# A minibinder against a Flavobacterium lipoprotein

The target is a lipoprotein from Flavobacterium, or possibly one domain of it, and the binder is a helical miniprotein of 75 residues.

Target sequence: MKNGILYFTFLILFSCGNQPYELRFDKYEDLKETTNPRIKGWFPNIINSDSYDLRSDSHLNICDFVKFSYSENQSYDSIFLKNPKVTVASFQQKIKENENLKPKWFPNSEEINLNDFEIVLADGFDVARKKSTKEIFCICNPYRFPIR

Starting binder: QSEEEREREEDEAARELRRLYREGESFSAESILESFSPYQIRYIVRRFGGSPNPSFEELEEVFRRAARRLVEEEQ

Folding the sequences together gives this model.
């Protein structure tokens, strides 16, 4: 199976305009085994070996979108217990502000609700888990720094 | 990421940009995305670019401009 770098190169060649930096890994081991450690930085550092179907779309200083699936809810329970809560309204607002950039695989803001989702802040991402489907969705605010 | 880590990343990016410029390397979007961390790319785009979300062609120009300016500032 080809890694996500080849997919990215294909999109550059056939697209004119602002495209996200797209990464795709079928399995956690594919992400773990990448020889370029900088690629791991496009994903939050919470991802563990129970995870698969990993994807990242980055719009540099605007927003990053991440999705992955996992097999067992207990594999991520500690992440959602130990990290600060994020409100549904806050998560919805981030999606709404970036809906023109949102990939089709990321939920619309209207789909986010307290009955189906838990949301925390981890590794700089807002991280939402849908336990019924065993999916995790992450969105990252742009980093803003003083210029030195 | 701590302030120390951010400073280290910024210094490493500046050093690598100066090296690439002095060696006459061309900048491609693929090379940039493979050679610099997400933090470093965002830092260079913010410090030396105009658009917060440049196209890949614009990203290449921002990095080339950043490298030139960093070498000129050192001299």
């Amino acid at each position: 199976m080809k890694n996500g770098i080849l997919y990215f190169t294909f999109l550059i060649l056939f697209s004119c305009g602002n495209q996200p930096y797209e990464l795709r890994f079928d399995k956690y081991e594919d992400l773990k085994e990448t020889t370029n450690p900088r690629i791991k930085g496009w994903f939050p550092n919470i991802i563990n070996s129970d995870s698969y179907d990993l994807r990242s779309d980055s719009h540099l200083n605007i927003c990053d979108f991440v999705k992955f699936s996992y097999s067992e809810n207990q594999s991520y329970d500690s992440i959602f217990l130990k990290n600060p809560k994020v409100t549904v309204a806050s998560f919805q607002q981030k999606i709404k502000e970036n809906e023109n950039l949102k990939p089709k695989w990321f939920p619309n803001s209207e789909e986010i609700n307290l009955n189906d989702f838990e949301i925390v802040l981890a590794d700089g991402f807002d991280v939402a888990r849908k336990k019924s489907t065993k999916e995790i969705f992450c969105i990252c605010n742009p980093y803003r720094f003083p210029i030195r | 990421q701590s302030e120390e880590e951010r400073e280290r990343e910024e210094d490493e990016a500046a050093r690598e940009l100066r090296r690439l410029y002095r060696e006459g390397e061309s900048f491609s979007a693929e090379s940039i995305l493979e050679s610099f961390s997400p933090y470093q790319i965002r830092y260079i785009v913010r410090r030396f670019g105009g658009s917060p979300n440049p196209s890949f062609e614009e990203l290449e120009e921002v990095f080339r401009r950043a490298a030139r300016r960093l070498v000129e500032e050192e001299q």

The target's site includes a helical patch around Arg38 and Trp42, a strand-and-loop stretch from Ser58 to Asp64, the region from Asn18 to Tyr21, and a tail bearing Phe145, Pro146 and Arg148. All structures and outcomes here come from a structural model, so they are plausible predictions that no experiment has verified. Substitutions are always in the binder, and each variant is built on and compared with the best design so far.

## The second helix and the loop after it

The first variant is Gln1Met/Ser37Thr. Gln1 has no steady contact with the target, and Ser37 only grazes the target's Arg38. Predicted binding is essentially unchanged, and neither substitution is kept. Thr37 does rest against Arg38, but apparently to little effect, while Met1 remains free.

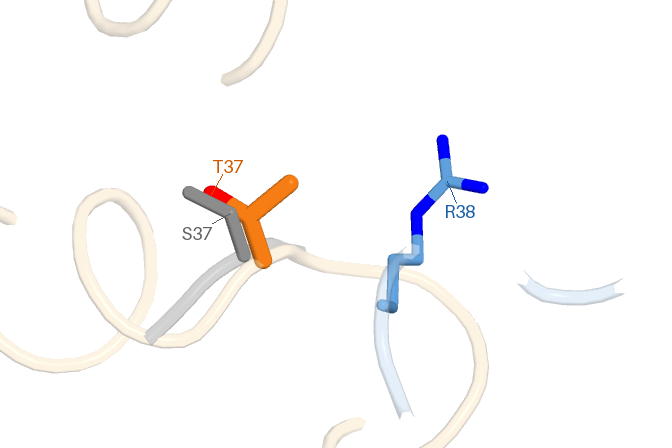
Ser37Thr beside the target's Arg38, with the old side chain in gray, the new one in orange and target residues in blue. Only one of the repeated predictions is pictured each time, with dashes for its possible hydrogen bonds; the discussion ignores those that don't recur across predictions.

Phe36Trp enlarges a loop residue that just brushes the target's Arg38. The variant comes out ahead in the prediction and becomes the best design so far. Tryptophan is no more engaged than phenylalanine, so its own contacts do not explain the gain. The effect may be indirect: the binder's Glu10 now lies against target Arg148, and the backbone of binder Arg42 hydrogen-bonds to target Asn61, although binder Phe56 leaves target Gln19.

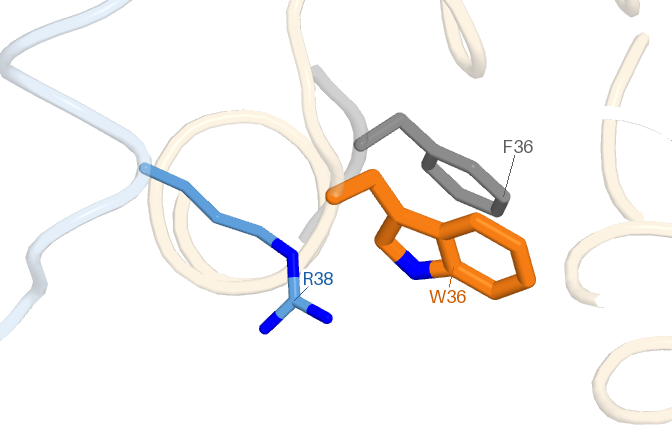
Phe36Trp near the target's Arg38.

Gln1Met/Glu34Asp changes the free first residue along with Glu34, whose backbone hydrogen-bonds to the target's Asn36. The prediction barely moves, and the pair is set aside. Asp34 keeps that bond and adds one to the target's Tyr21, which seems insufficient to matter here.

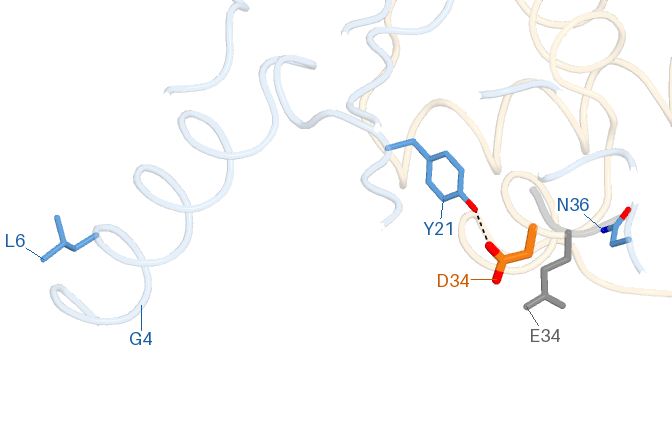
Glu34Asp with the target's Tyr21, Asn36, Gly4 and Leu6.

Glu30Ala trims a side chain that has no lasting contact with the target. Predicted binding stays level, so Glu30 remains. Alanine touches nothing either, suggesting that the glutamate neither helps nor obstructs.

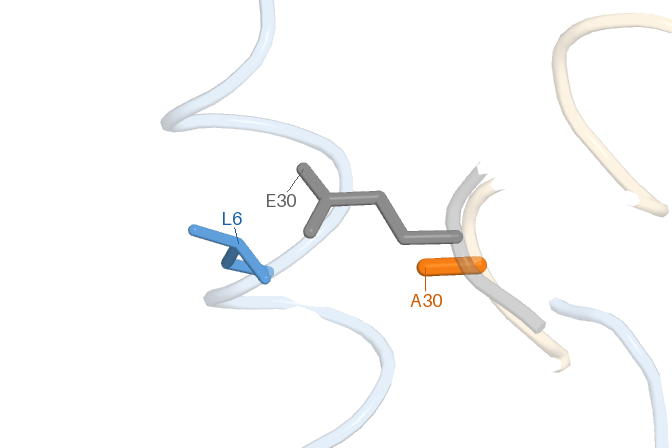
Glu30Ala near the target's Leu6.

## The first helix and the center of the site

Arg6Tyr replaces a first-helix residue that likewise makes no steady contact. This is about as good a predicted binder as the best design so far, and it is not retained. Tyr6 finds no partner, and the target's Arg148 merely trades its salt bridge with binder Asp11 for one with Glu3.

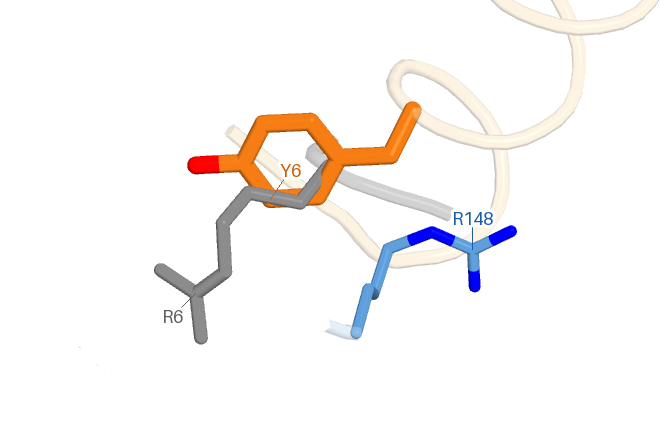
Arg6Tyr and the target's Arg148.

Glu34Gln/Arg42Lys reaches into the center. Glu34 has its backbone bond to the target's Asn36. The binder's Arg42 forms a salt bridge with target Asp64, hydrogen-bonds to Ser58, Asn61 and the Leu60 backbone, and lies against Leu60, Asn61 and Pro142. Predicted binding is improved, and both substitutions are carried forward.

Lys42 keeps the salt bridge and the Asn61 bond, gives up the other hydrogen bonds, and nestles against target Leu60, Asn61 and Phe145. Gln34 adds contact with target Phe10, and binder Pro52 settles against Asn61, while binder Asp11 loses its bridge to Arg148. The slimmer lysine may suit this partly hydrophobic spot, but this variant cannot apportion the credit.

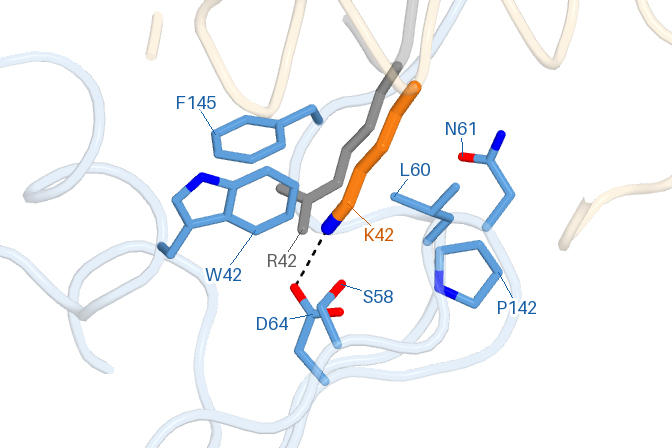
Arg42Lys among the target's Trp42, Ser58, Leu60, Asn61, Asp64, Pro142 and Phe145.

In Glu3Ile/Asn53His, both original residues touch the target: Glu3 at Arg148, and Asn53 at His59 and Ile62. The variant falls far behind in the prediction and is dropped. The model cannot place it reliably, so there are no new contacts to interpret. A histidine ring might crowd the target around His59, or the loss of an acid near Arg148 might be responsible.

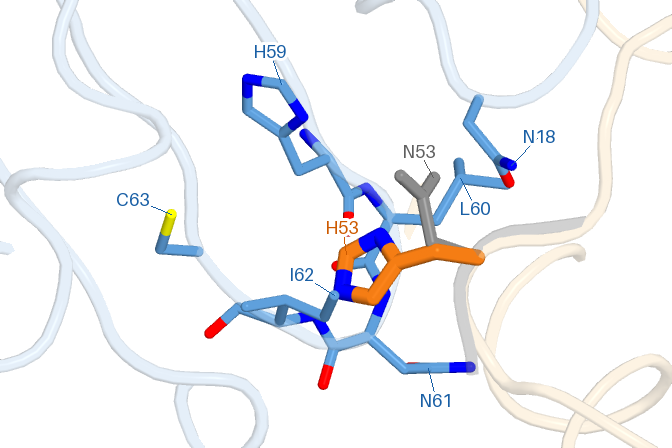
Asn53His laid onto the earlier design's pose, with the target's Asn18, His59, Leu60, Asn61 and Ile62.

Arg6Tyr now returns in the design carrying Gln34 and Lys42, where Arg6 lightly touches the target's Pro146. Here the substitution is predicted to stabilize the complex, and it joins the best design so far. Tyr6 lies against target Phe145, Pro146 and Arg148, and binder Pro38 also reaches Phe145. Aromatic rings pair well with proline and other rings, and the intervening changes have probably brought this surface within reach. The value of a substitution can depend on its background.

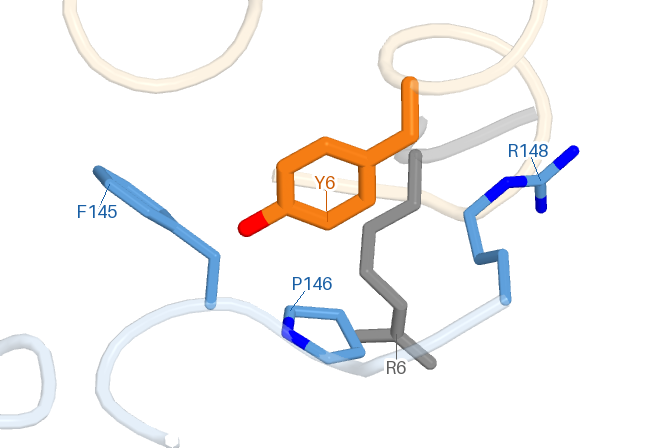
Arg6Tyr with the target's Phe145, Pro146 and Arg148.

## Around the target's Asn61

Lys42Arg/Pro52Thr alters the binder on both sides of the target's Asn61. Lys42 contacts that residue, Leu60 and Phe145 while pairing with Asp64. Pro52 shares a backbone-to-backbone hydrogen bond with Asn61 and leans on Asn61 and Ile62. The result is a much poorer predicted binder and is discarded.

Arg42 still pairs with Asp64 and regains Ser58, but loses Leu60 and approaches the target's positively charged Arg144. Thr52 keeps a backbone bond to Asn61 without the proline's packing. New contacts elsewhere, including binder Leu33 on target Trp42, evidently do not compensate.

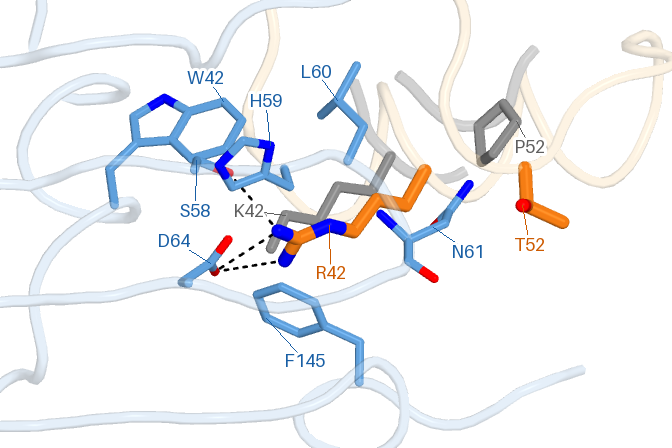
Lys42Arg/Pro52Thr with the target's Trp42, Ser58, His59, Leu60, Asn61, Asp64 and Phe145.

Lys42Arg alone changes the residue that sits among the target's Leu60, Asn61, Phe145 and Asp64. It is expected to hurt badly, so lysine stays. Arginine again bonds to Ser58 and Asp64, leaves Leu60 and nears Arg144, and binder Pro52 loses its packing against Asn61. Charge repulsion and a poorer fit for the broad guanidinium group are likely causes. This suggests that lysine also contributed to the earlier gain from Glu34Gln/Arg42Lys.

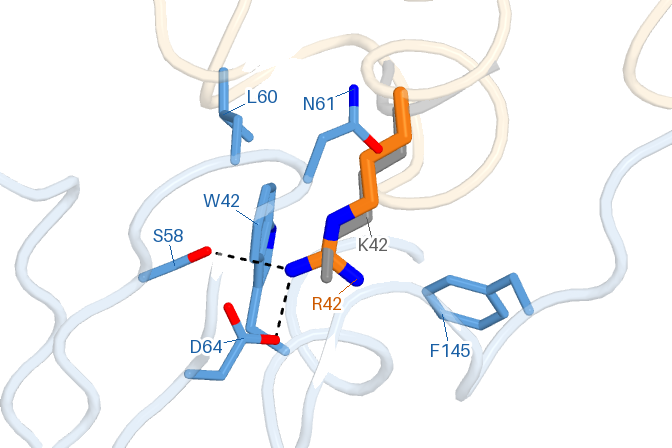
Lys42Arg with the target's Trp42, Ser58, Leu60, Asn61, Asp64 and Phe145.

Pro52Thr alone removes the ring resting on the target's Asn61 and Ile62. Predicted binding is sharply reduced, and proline is retained. Thr52 has no steady contact, and the binder's neighboring Asn53 lets go of target Asn18 and His59. Proline restricts the backbone, so it probably holds this loop in shape as well as supplying a nonpolar surface.

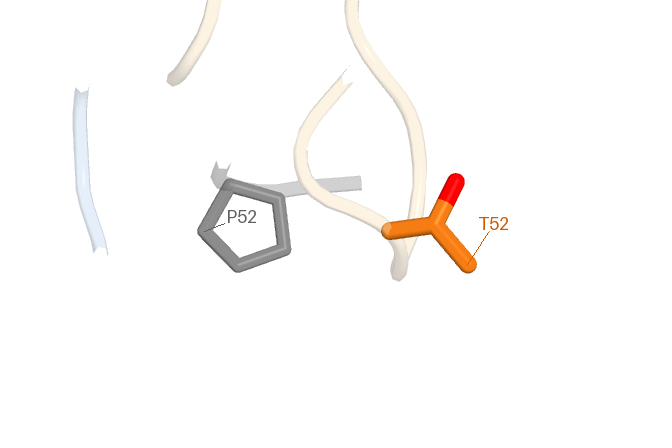
Pro52Thr, with the old binder laid onto the new pose and no target residue close enough to be drawn.

## The rim of the site

Glu58Asp shortens a fourth-helix residue that skims the target's Asn18. The prediction shows no real difference, and Glu58 stays. Aspartate no longer reaches the target, so that light touch probably counts for little.

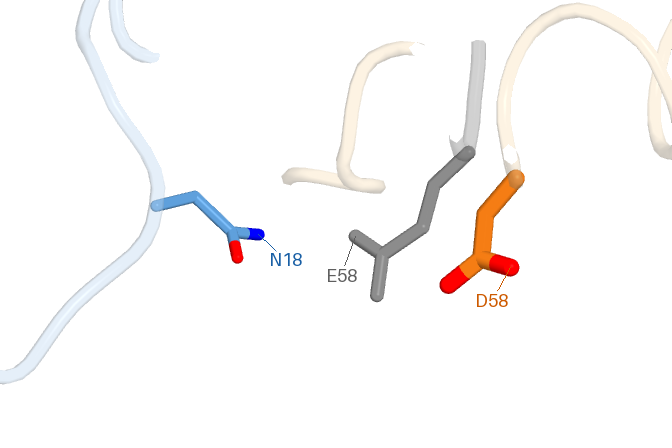
Glu58Asp near the target's Asn18.

Glu30Trp/Gln34Asp revisits the second helix, where Glu30 has no steady contact and the Gln34 backbone bonds to the target's Asn36. The pair comes out ahead in the prediction and forms the new best design so far. Both residues engage the target's Tyr21, Trp30 by packing and Asp34 by a hydrogen bond, and the Asn36 bond survives. Binder Tyr6 slips off target Arg148. Since Asp34 made the same bond earlier without a predicted gain, the tryptophan is a plausible contributor, but it is never tested alone.

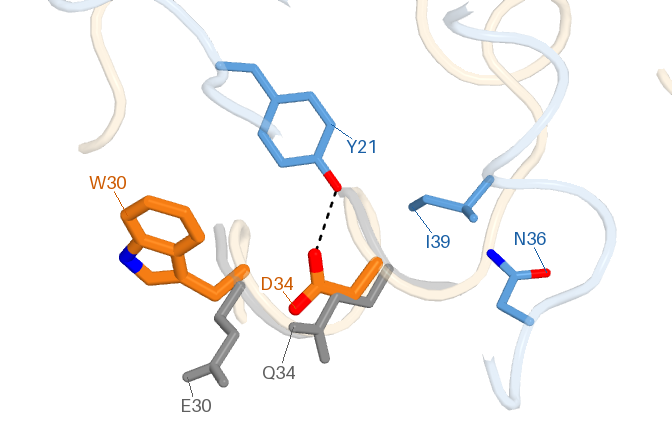
Glu30Trp/Gln34Asp with the target's Tyr21, Asn36 and Ile39.

Glu10Asp/Glu12Asp shortens two acids on the first helix. Glu10 packs and forms a salt bridge with the target's Arg148, while Glu12 pairs with its Arg38. The change is predicted to destabilize the complex severely and is not kept. Asp10 still touches Arg148, but both salt bridges vanish, as do the contacts of binder Trp30 and Asp34 with target Tyr21. Aspartate has the same charge but probably lacks the reach, and it also favors helices less. Either substitution could be responsible.

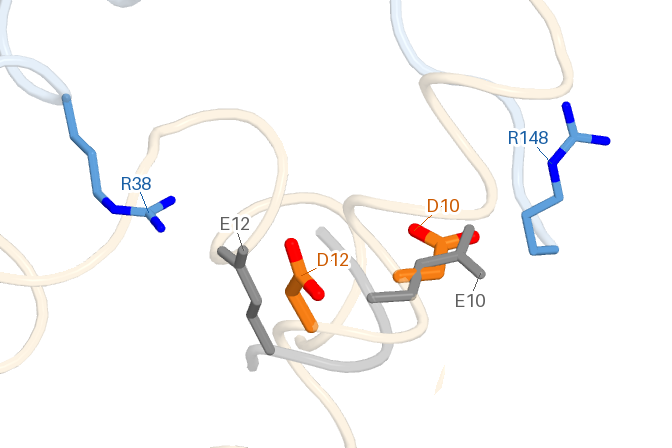
Glu10Asp/Glu12Asp with the target's Arg38 and Arg148.

Glu10Thr/Asn53Asp replaces that same partner of Arg148 together with Asn53, which rests on the target's His59 and Ile62 and bonds through its backbone to Asn18. This variant lands far behind in the prediction and is also left out. The binder shifts on the target, and Thr10 makes no steady contact. Asp53 keeps its packing and hydrogen-bonds to His59, but loses Asn18. Binder Asp11 picks up Arg148, yet the salt bridges from Glu3 and Glu12 break and Trp30 leaves Tyr21. Losing Glu10 may loosen the first helix's hold, though the new charge at position 53 could also matter.

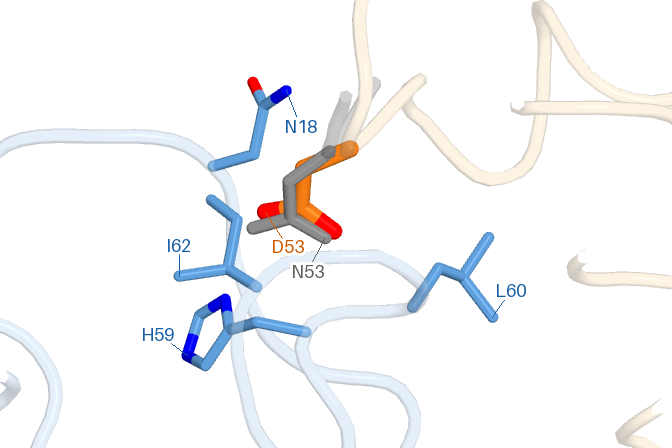
Asn53Asp with the target's Asn18, His59, Leu60 and Ile62.

Pro54Lys changes a loop residue in only faint contact with the target's Asn18 and Leu60. Predicted binding drops steeply, so the proline remains. No dependable bound arrangement emerges. Such faint contacts hardly explain the loss; the proline may instead shape the loop that presents Pro52 and Asn53.

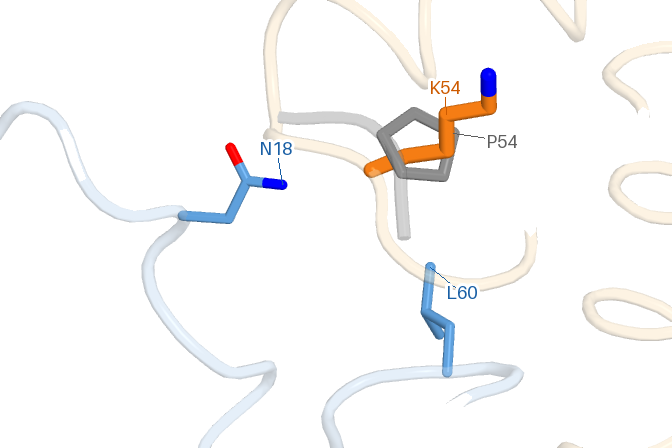
Pro54Lys laid onto the earlier design's pose, with the target's Asn18 and Leu60.

## The complex as a whole

The best design overall is the one reached with Glu30Trp/Gln34Asp. It differs from the start by Arg6Tyr/Glu30Trp/Glu34Asp/Phe36Trp/Arg42Lys and is a far better predicted binder, with a confidently modelled interface.

Final binder: QSEEEYEREEDEAARELRRLYREGESFSAWSILDSWSPYQIKYIVRRFGGSPNPSFEELEEVFRRAARRLVEEEQ

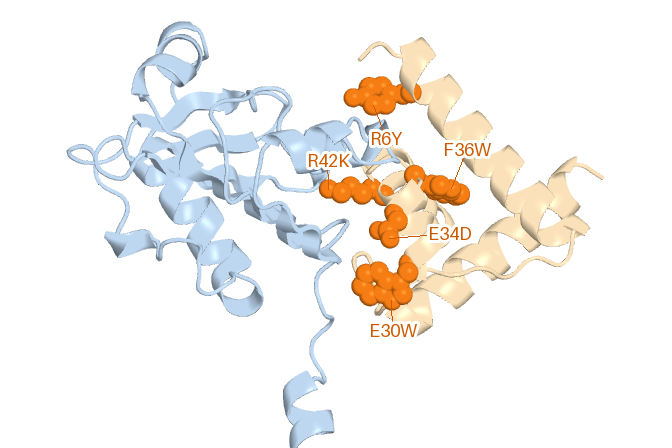
The whole final complex, with the target in pale blue, the binder in pale orange and side chains that differ from the start as orange spheres.

At the center, the predictions favor lysine at binder position 42, pairing with target Asp64 while its carbon chain lies against Trp42, Leu60, Asn61 and Phe145. Around it, binder Pro38, Tyr39 and Ile41 cover target Trp42 and Phe145, and binder Arg46 hydrogen-bonds to Asn61, though these positions are never varied. The binder's Pro52, Asn53 and Pro54 loop follows the target's His59 to Ile62 stretch and appears to need both prolines.

At the edges, the predictions favor aromatic side chains: Tyr6 on target Phe145 and Pro146, Trp30 together with Asp34 at target Tyr21, and Trp36 for reasons that remain unclear. Glutamates at binder positions 3, 10 and 12 meet the target's Arg148 and Arg38, while positions 1 and 58 appear tolerant of the changes tried.

The predictions argue against arginine at binder position 42, threonine at 52 and lysine at 54. Replacing those glutamates or Asn53 also looks risky, although that evidence comes only from paired substitutions.